Mutating a nanobody against a Ferrovibrio ArsR family regulator

The target was an ArsR family transcriptional regulator from Ferrovibrio: MSSFDQTIAEHRRLAILRVLTKAPGHSANCSLLTDATNHLGVAGTRDQVRGDMRWLSDQGLVTLEELRHLLVARITQAGVDVAGGLSRRDGVKKPSPADSL

The starting nanobody, numbered sequentially along the chain, was: EVQLVESGGGLVQPGGSLRLSCTASGMVSRILEMGWYRQAPGNQRELAATITLFGYPTYADSVKGRFTISRDKNTVYLQMNSLKPEDTAVYYCHLEKEERVDLVVNYWGQGTQVTVSS

All structures and binding effects here were inferred by computation, not observed in experiments.

The first candidate was Y56H, in CDR2, where the tyrosine rested against the target's P24. Computed binding was about unchanged, so the parent sequence stayed. Histidine kept that contact, suggesting that either ring could cover the proline, although binder N106 and Y107 lost their contacts with the target's tail.

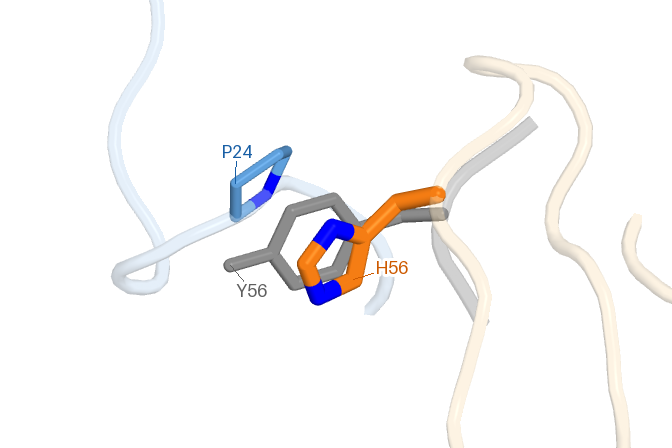
Y56H beside target P24, with the old side chain gray, the new one orange and target residues blue. Only one of the repeated predictions is pictured each time, with dashes for its possible hydrogen bonds; the text follows the consensus of the predictions, so the two can differ.

Y107H changed a CDR3 tyrosine that lay against target L101. The predicted effect was neutral, and the mutation was not kept. Histidine still touched L101, and the loss of a backbone hydrogen bond from binder N106 to that residue apparently mattered little.

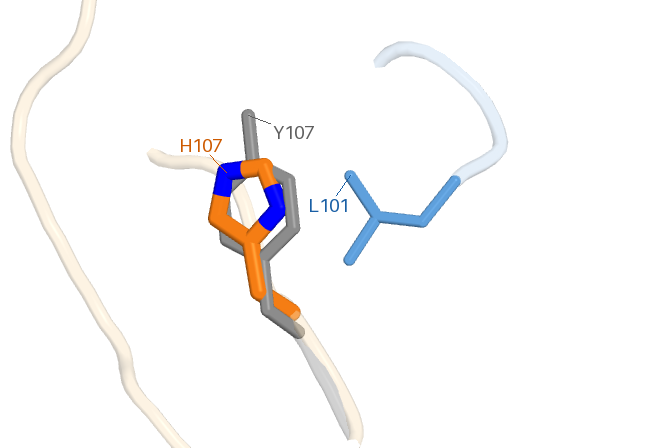
Y107H next to target L101.

In CDR1, L32M replaced a leucine touching the target's R18 and L40. This candidate was predicted to bind about as tightly as the parent sequence, which remained in place. The flexible methionine held both contacts and also reached target K22, with no evident benefit.

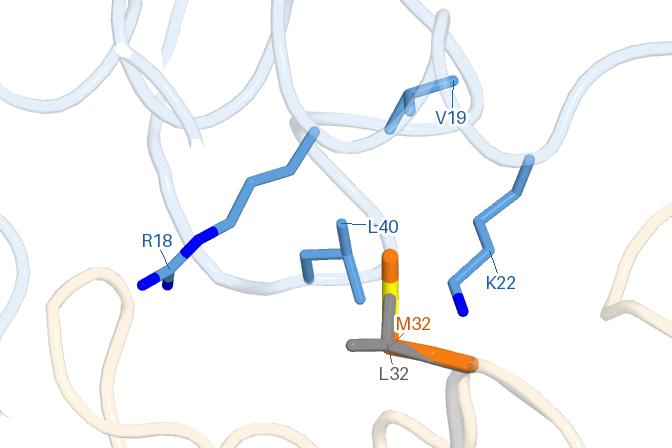
L32M among target R18, V19, K22 and L40.

F54N swapped out a CDR2 phenylalanine nestled against target V19, K22, A23 and L32. It was predicted to impair binding and was dropped. No reliable binding geometry emerged, probably because a small polar amide could not cover this largely nonpolar patch.

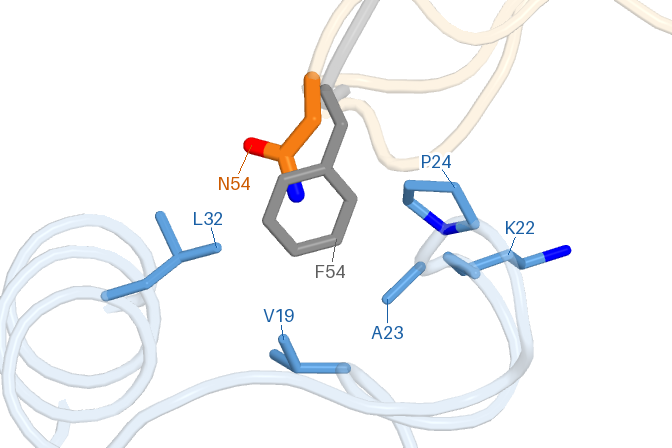
F54N overlaid on the parent pose, with target V19, K22, A23, P24 and L32.

Next came V105R, at a CDR3 valine that contacted target L101. Computed binding went up, and this became the parent sequence. Arginine formed a salt bridge with target D99. That charge pairing may have outweighed the loss of binder N106's backbone hydrogen bonds to D99 and L101, and of Y107's contact with L101.

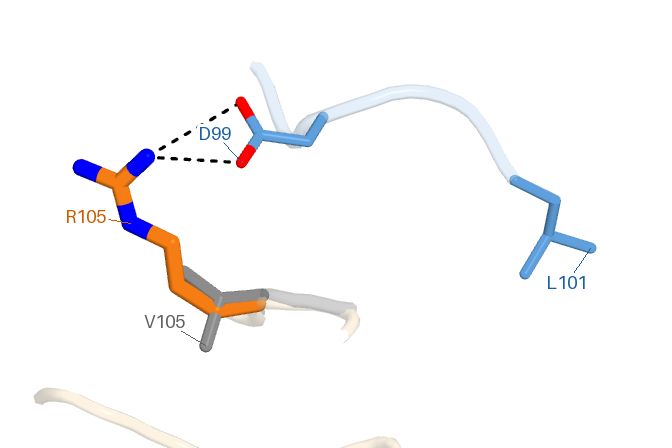
V105R with target D99 and L101.

T52N+L103G+R105S altered a CDR2 threonine touching target K22, a CDR3 leucine against target S96, and the arginine paired with D99. The candidate was predicted to bind much more weakly and was discarded. Its placement on the target was uncertain. Serine could not supply the salt bridge and glycine may have loosened the loop, but the individual effects were inseparable.

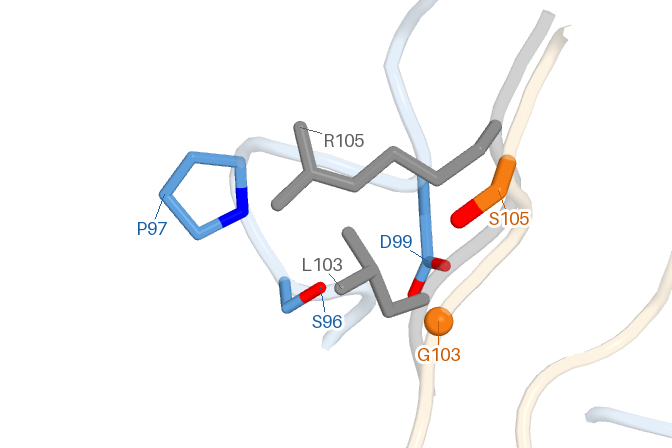
L103G and R105S near target S96, P97 and D99.

E33A+F54Y+V101I changed the CDR1 glutamate paired with target K22, the phenylalanine on the nonpolar patch, and a CDR3 valine touching target H11 and V42, whose backbone hydrogen-bonded to R18. The predicted effect was strongly negative, so none was retained. There was no dependable model of the complex. Removing a charge partner of K22 was one plausible cause, as was crowding by either enlarged side chain.

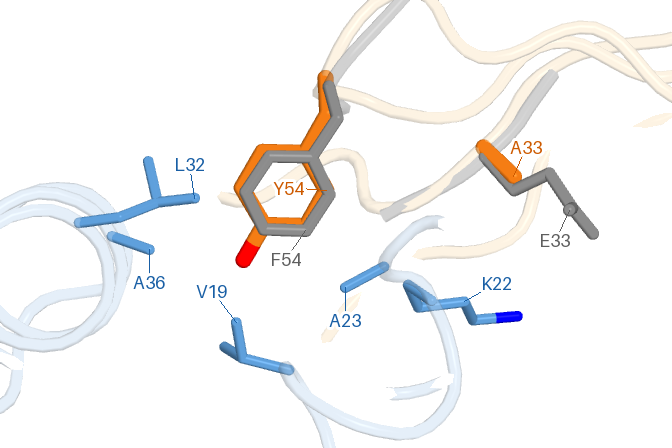
F54Y and E33A superimposed on the parent pose, with target V19, K22, A23, L32 and A36.

T52E revisited the threonine against target K22, this time alone. Computed binding fell sharply, and the threonine stayed. The candidate had no well-defined pose. A glutamate near a lysine might sound attractive, but binder E33 and E96 already paired with K22, and a third, longer than threonine, may have brought crowding and repulsion.

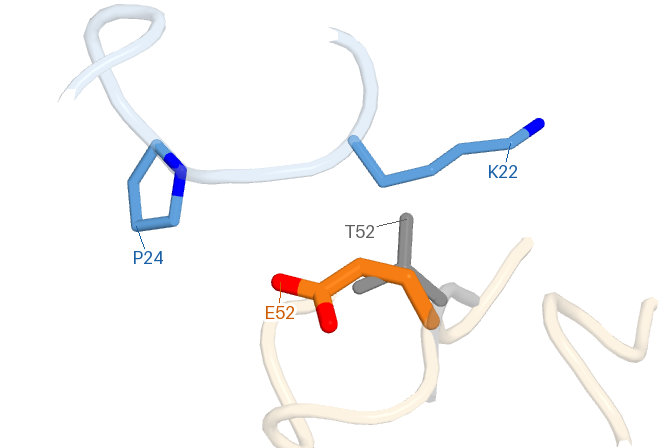
T52E beside target K22 and P24.

L32M+L53T+E96I involved three binder residues: L32 on target R18 and L40, L53 of CDR2 against target K22, and E96 of CDR3 in a salt bridge with that lysine. The combination was predicted to destabilize the complex greatly and was set aside. No pose could be trusted. Since L32M had been neutral earlier, suspicion fell on the other two, which could have cost K22 both nonpolar cover and a counter-charge.

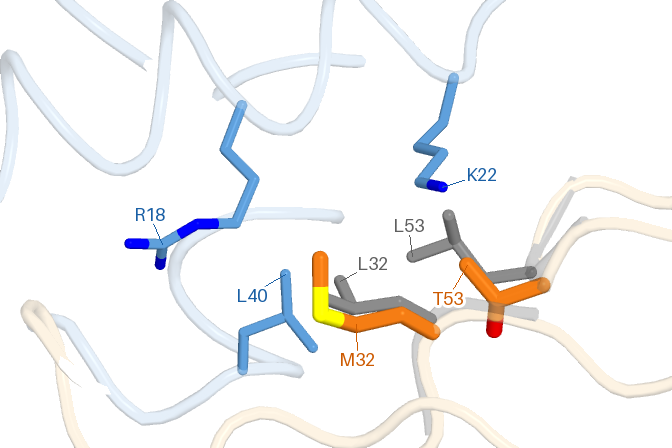
L32M and L53T laid onto the parent pose, with target R18, K22 and L40.

E98Y replaced a CDR3 glutamate that formed a salt bridge with target R18. This candidate was predicted to bind much more tightly and became the parent sequence. Tyrosine hydrogen-bonded to R18 and packed against R18, L40 and V42, so it likely kept a polar link while covering greasy surface that suited glutamate poorly. Neighbors adjusted too: binder V101's backbone hydrogen bond moved from R18 to H11, binder L32 left R18, and binder R30 lost its hydrogen bond to L40 but gained contact with G41.

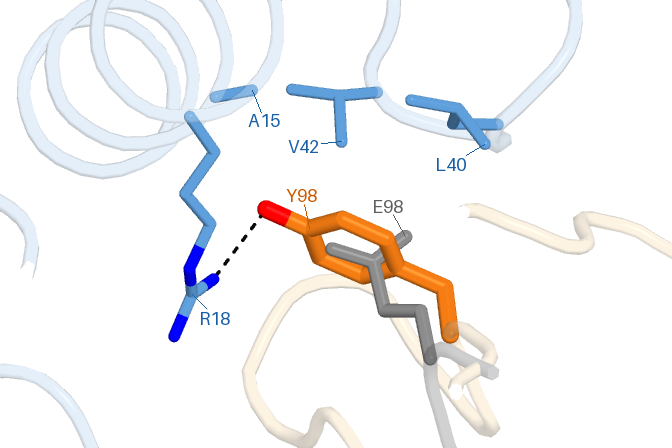
E98Y among target A15, R18, L40 and V42.

L32Y then changed the binder leucine, which now touched only target L40. It was predicted to impair binding severely and was not adopted. Tyrosine reached target V19 and K22 as well as L40, and some contacts appeared elsewhere, but binder T52 lost its hydrogen bond to the K22 backbone and L53 no longer touched that lysine. The bulky ring seemed to have displaced CDR2, a cost that extra contacts did not repay.

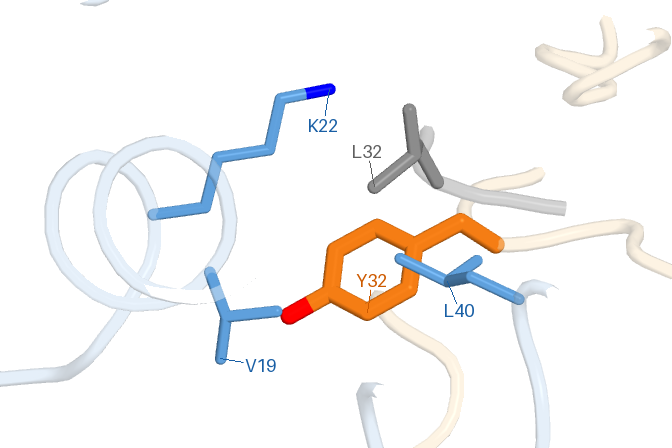
L32Y with target V19, K22 and L40.

In T52S+Y56H+Y107H, the original threonine touched target K22 and hydrogen-bonded to its backbone, Y56 lay on target P24, and Y107 had no consistent partner. The trio was predicted to improve binding and was carried forward. Serine preserved both K22 interactions, H56 stayed on P24, H107 remained free, and binder F54 additionally reached target A36. Smaller side chains may have let CDR2 settle closer. Both histidines had been neutral individually, but in an earlier background, and serine was never tried alone, so no single mutation could be credited.

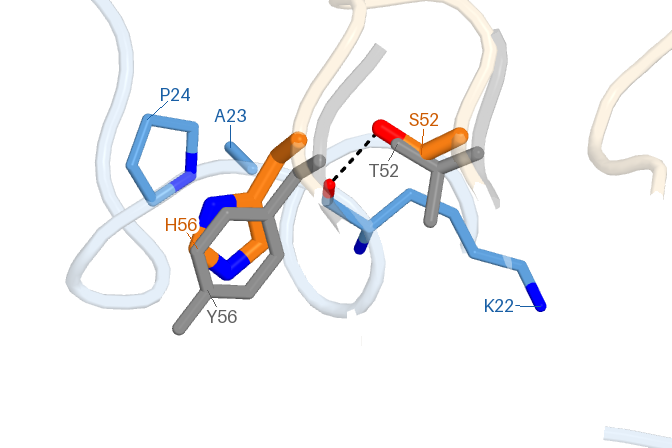
Y56H and T52S near target K22, A23 and P24.

L53E+F54P+D102F replaced the leucine against target K22 and L40, the neighboring phenylalanine on its nonpolar patch, and a CDR3 aspartate that only grazed target H11. Computed binding dropped steeply, leaving the parent sequence unchanged. The binder could not be placed reliably. Putting a charge and a backbone-constraining proline in place of two hydrophobic CDR2 residues offered a likely explanation, though D102F might have contributed.

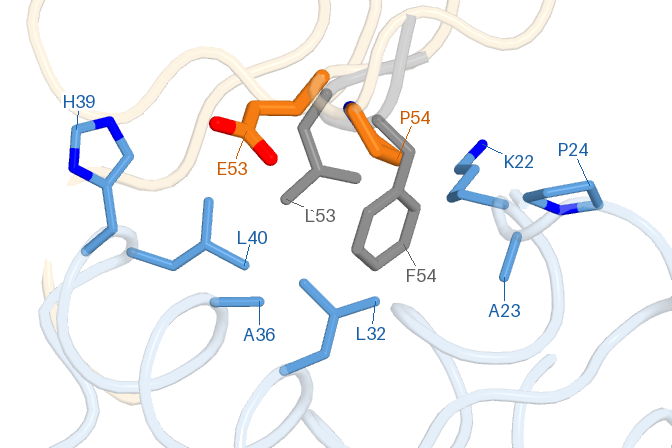
F54P and L53E overlaid on the parent pose, with target K22, A23, P24, L32, A36, H39 and L40.

E96S changed one of the two binder glutamates paired with target K22. The predicted effect was negative, and glutamate was retained. Serine found no steady partner, and binder L53 also lost touch with K22. This suggested that the salt bridge both attracted the lysine and helped position it for packing.

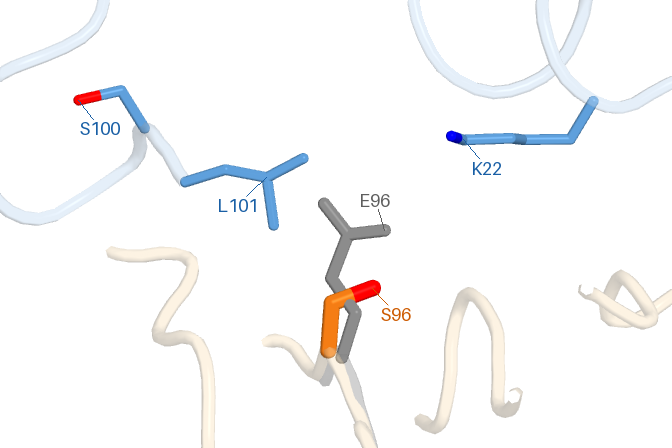
E96S with target K22, S100 and L101.

E96R+L103G+N106D altered the same glutamate and two CDR3 residues at the fringe, with L103 brushing target D99 and N106 brushing A98 and S100. The candidate was predicted to bind far more weakly and was rejected. It yielded no convincing pose. Arginine would be expected to repel K22, in keeping with the E96S result, although the other mutations were not tested separately.

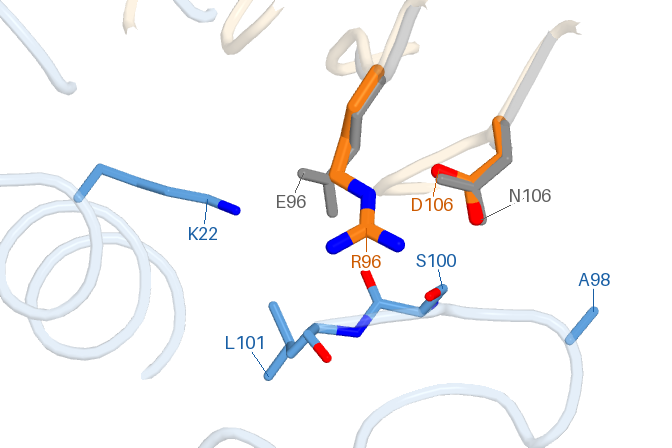
E96R and N106D superimposed on the parent pose, with target K22, A98, S100 and L101.

L32I+E96Q+Y98D changed the leucine on target L40, the glutamate paired with K22, and the tyrosine spanning R18, L40 and V42. It was predicted to destabilize the complex heavily, so the parent sequence stood. The binding geometry was again unresolved. Glutamine lacked the charge for K22 and aspartate lacked the ring, so two useful interactions may have gone at once.

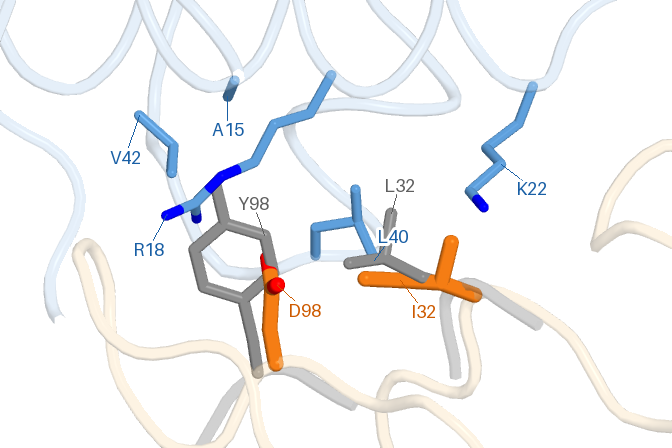
Y98D and L32I among target A15, R18, K22, L40 and V42.

The best design overall carried T52S+Y56H+E98Y+V105R+Y107H and was predicted to bind much more tightly than the starting nanobody, with a confidently modelled interface: EVQLVESGGGLVQPGGSLRLSCTASGMVSRILEMGWYRQAPGNQRELAATISLFGHPTYADSVKGRFTISRDKNTVYLQMNSLKPEDTAVYYCHLEKYERVDLVRNHWGQGTQVTVSS

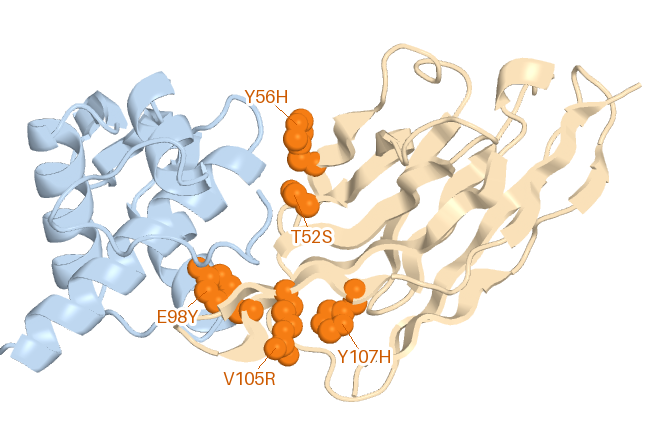
The whole final complex, with the target pale blue, the binder pale orange and the mutated side chains as orange spheres.

The predictions favored a binder that surrounded target K22, with acidic side chains at 33 and 96, a leucine at 53, and a small hydroxyl residue at 52 bonded to the lysine's backbone. They also favored nonpolar cover on either side: binder F54 on target V19, A23, L32 and A36, and binder Y98 across target R18, L40 and V42, with V101 nearby on H11 and V42. Binder position 32 accepted leucine or methionine, and 56 accepted either ring tried against P24. Arginine was preferred over valine at 105, although its salt bridge to D99 was not among the final contacts, so the target's tail looked like a less dependable anchor.

The predictions argued against a bulky aromatic at 32, glutamate at 52, a small polar residue at 54, and removing the negative charge at 96.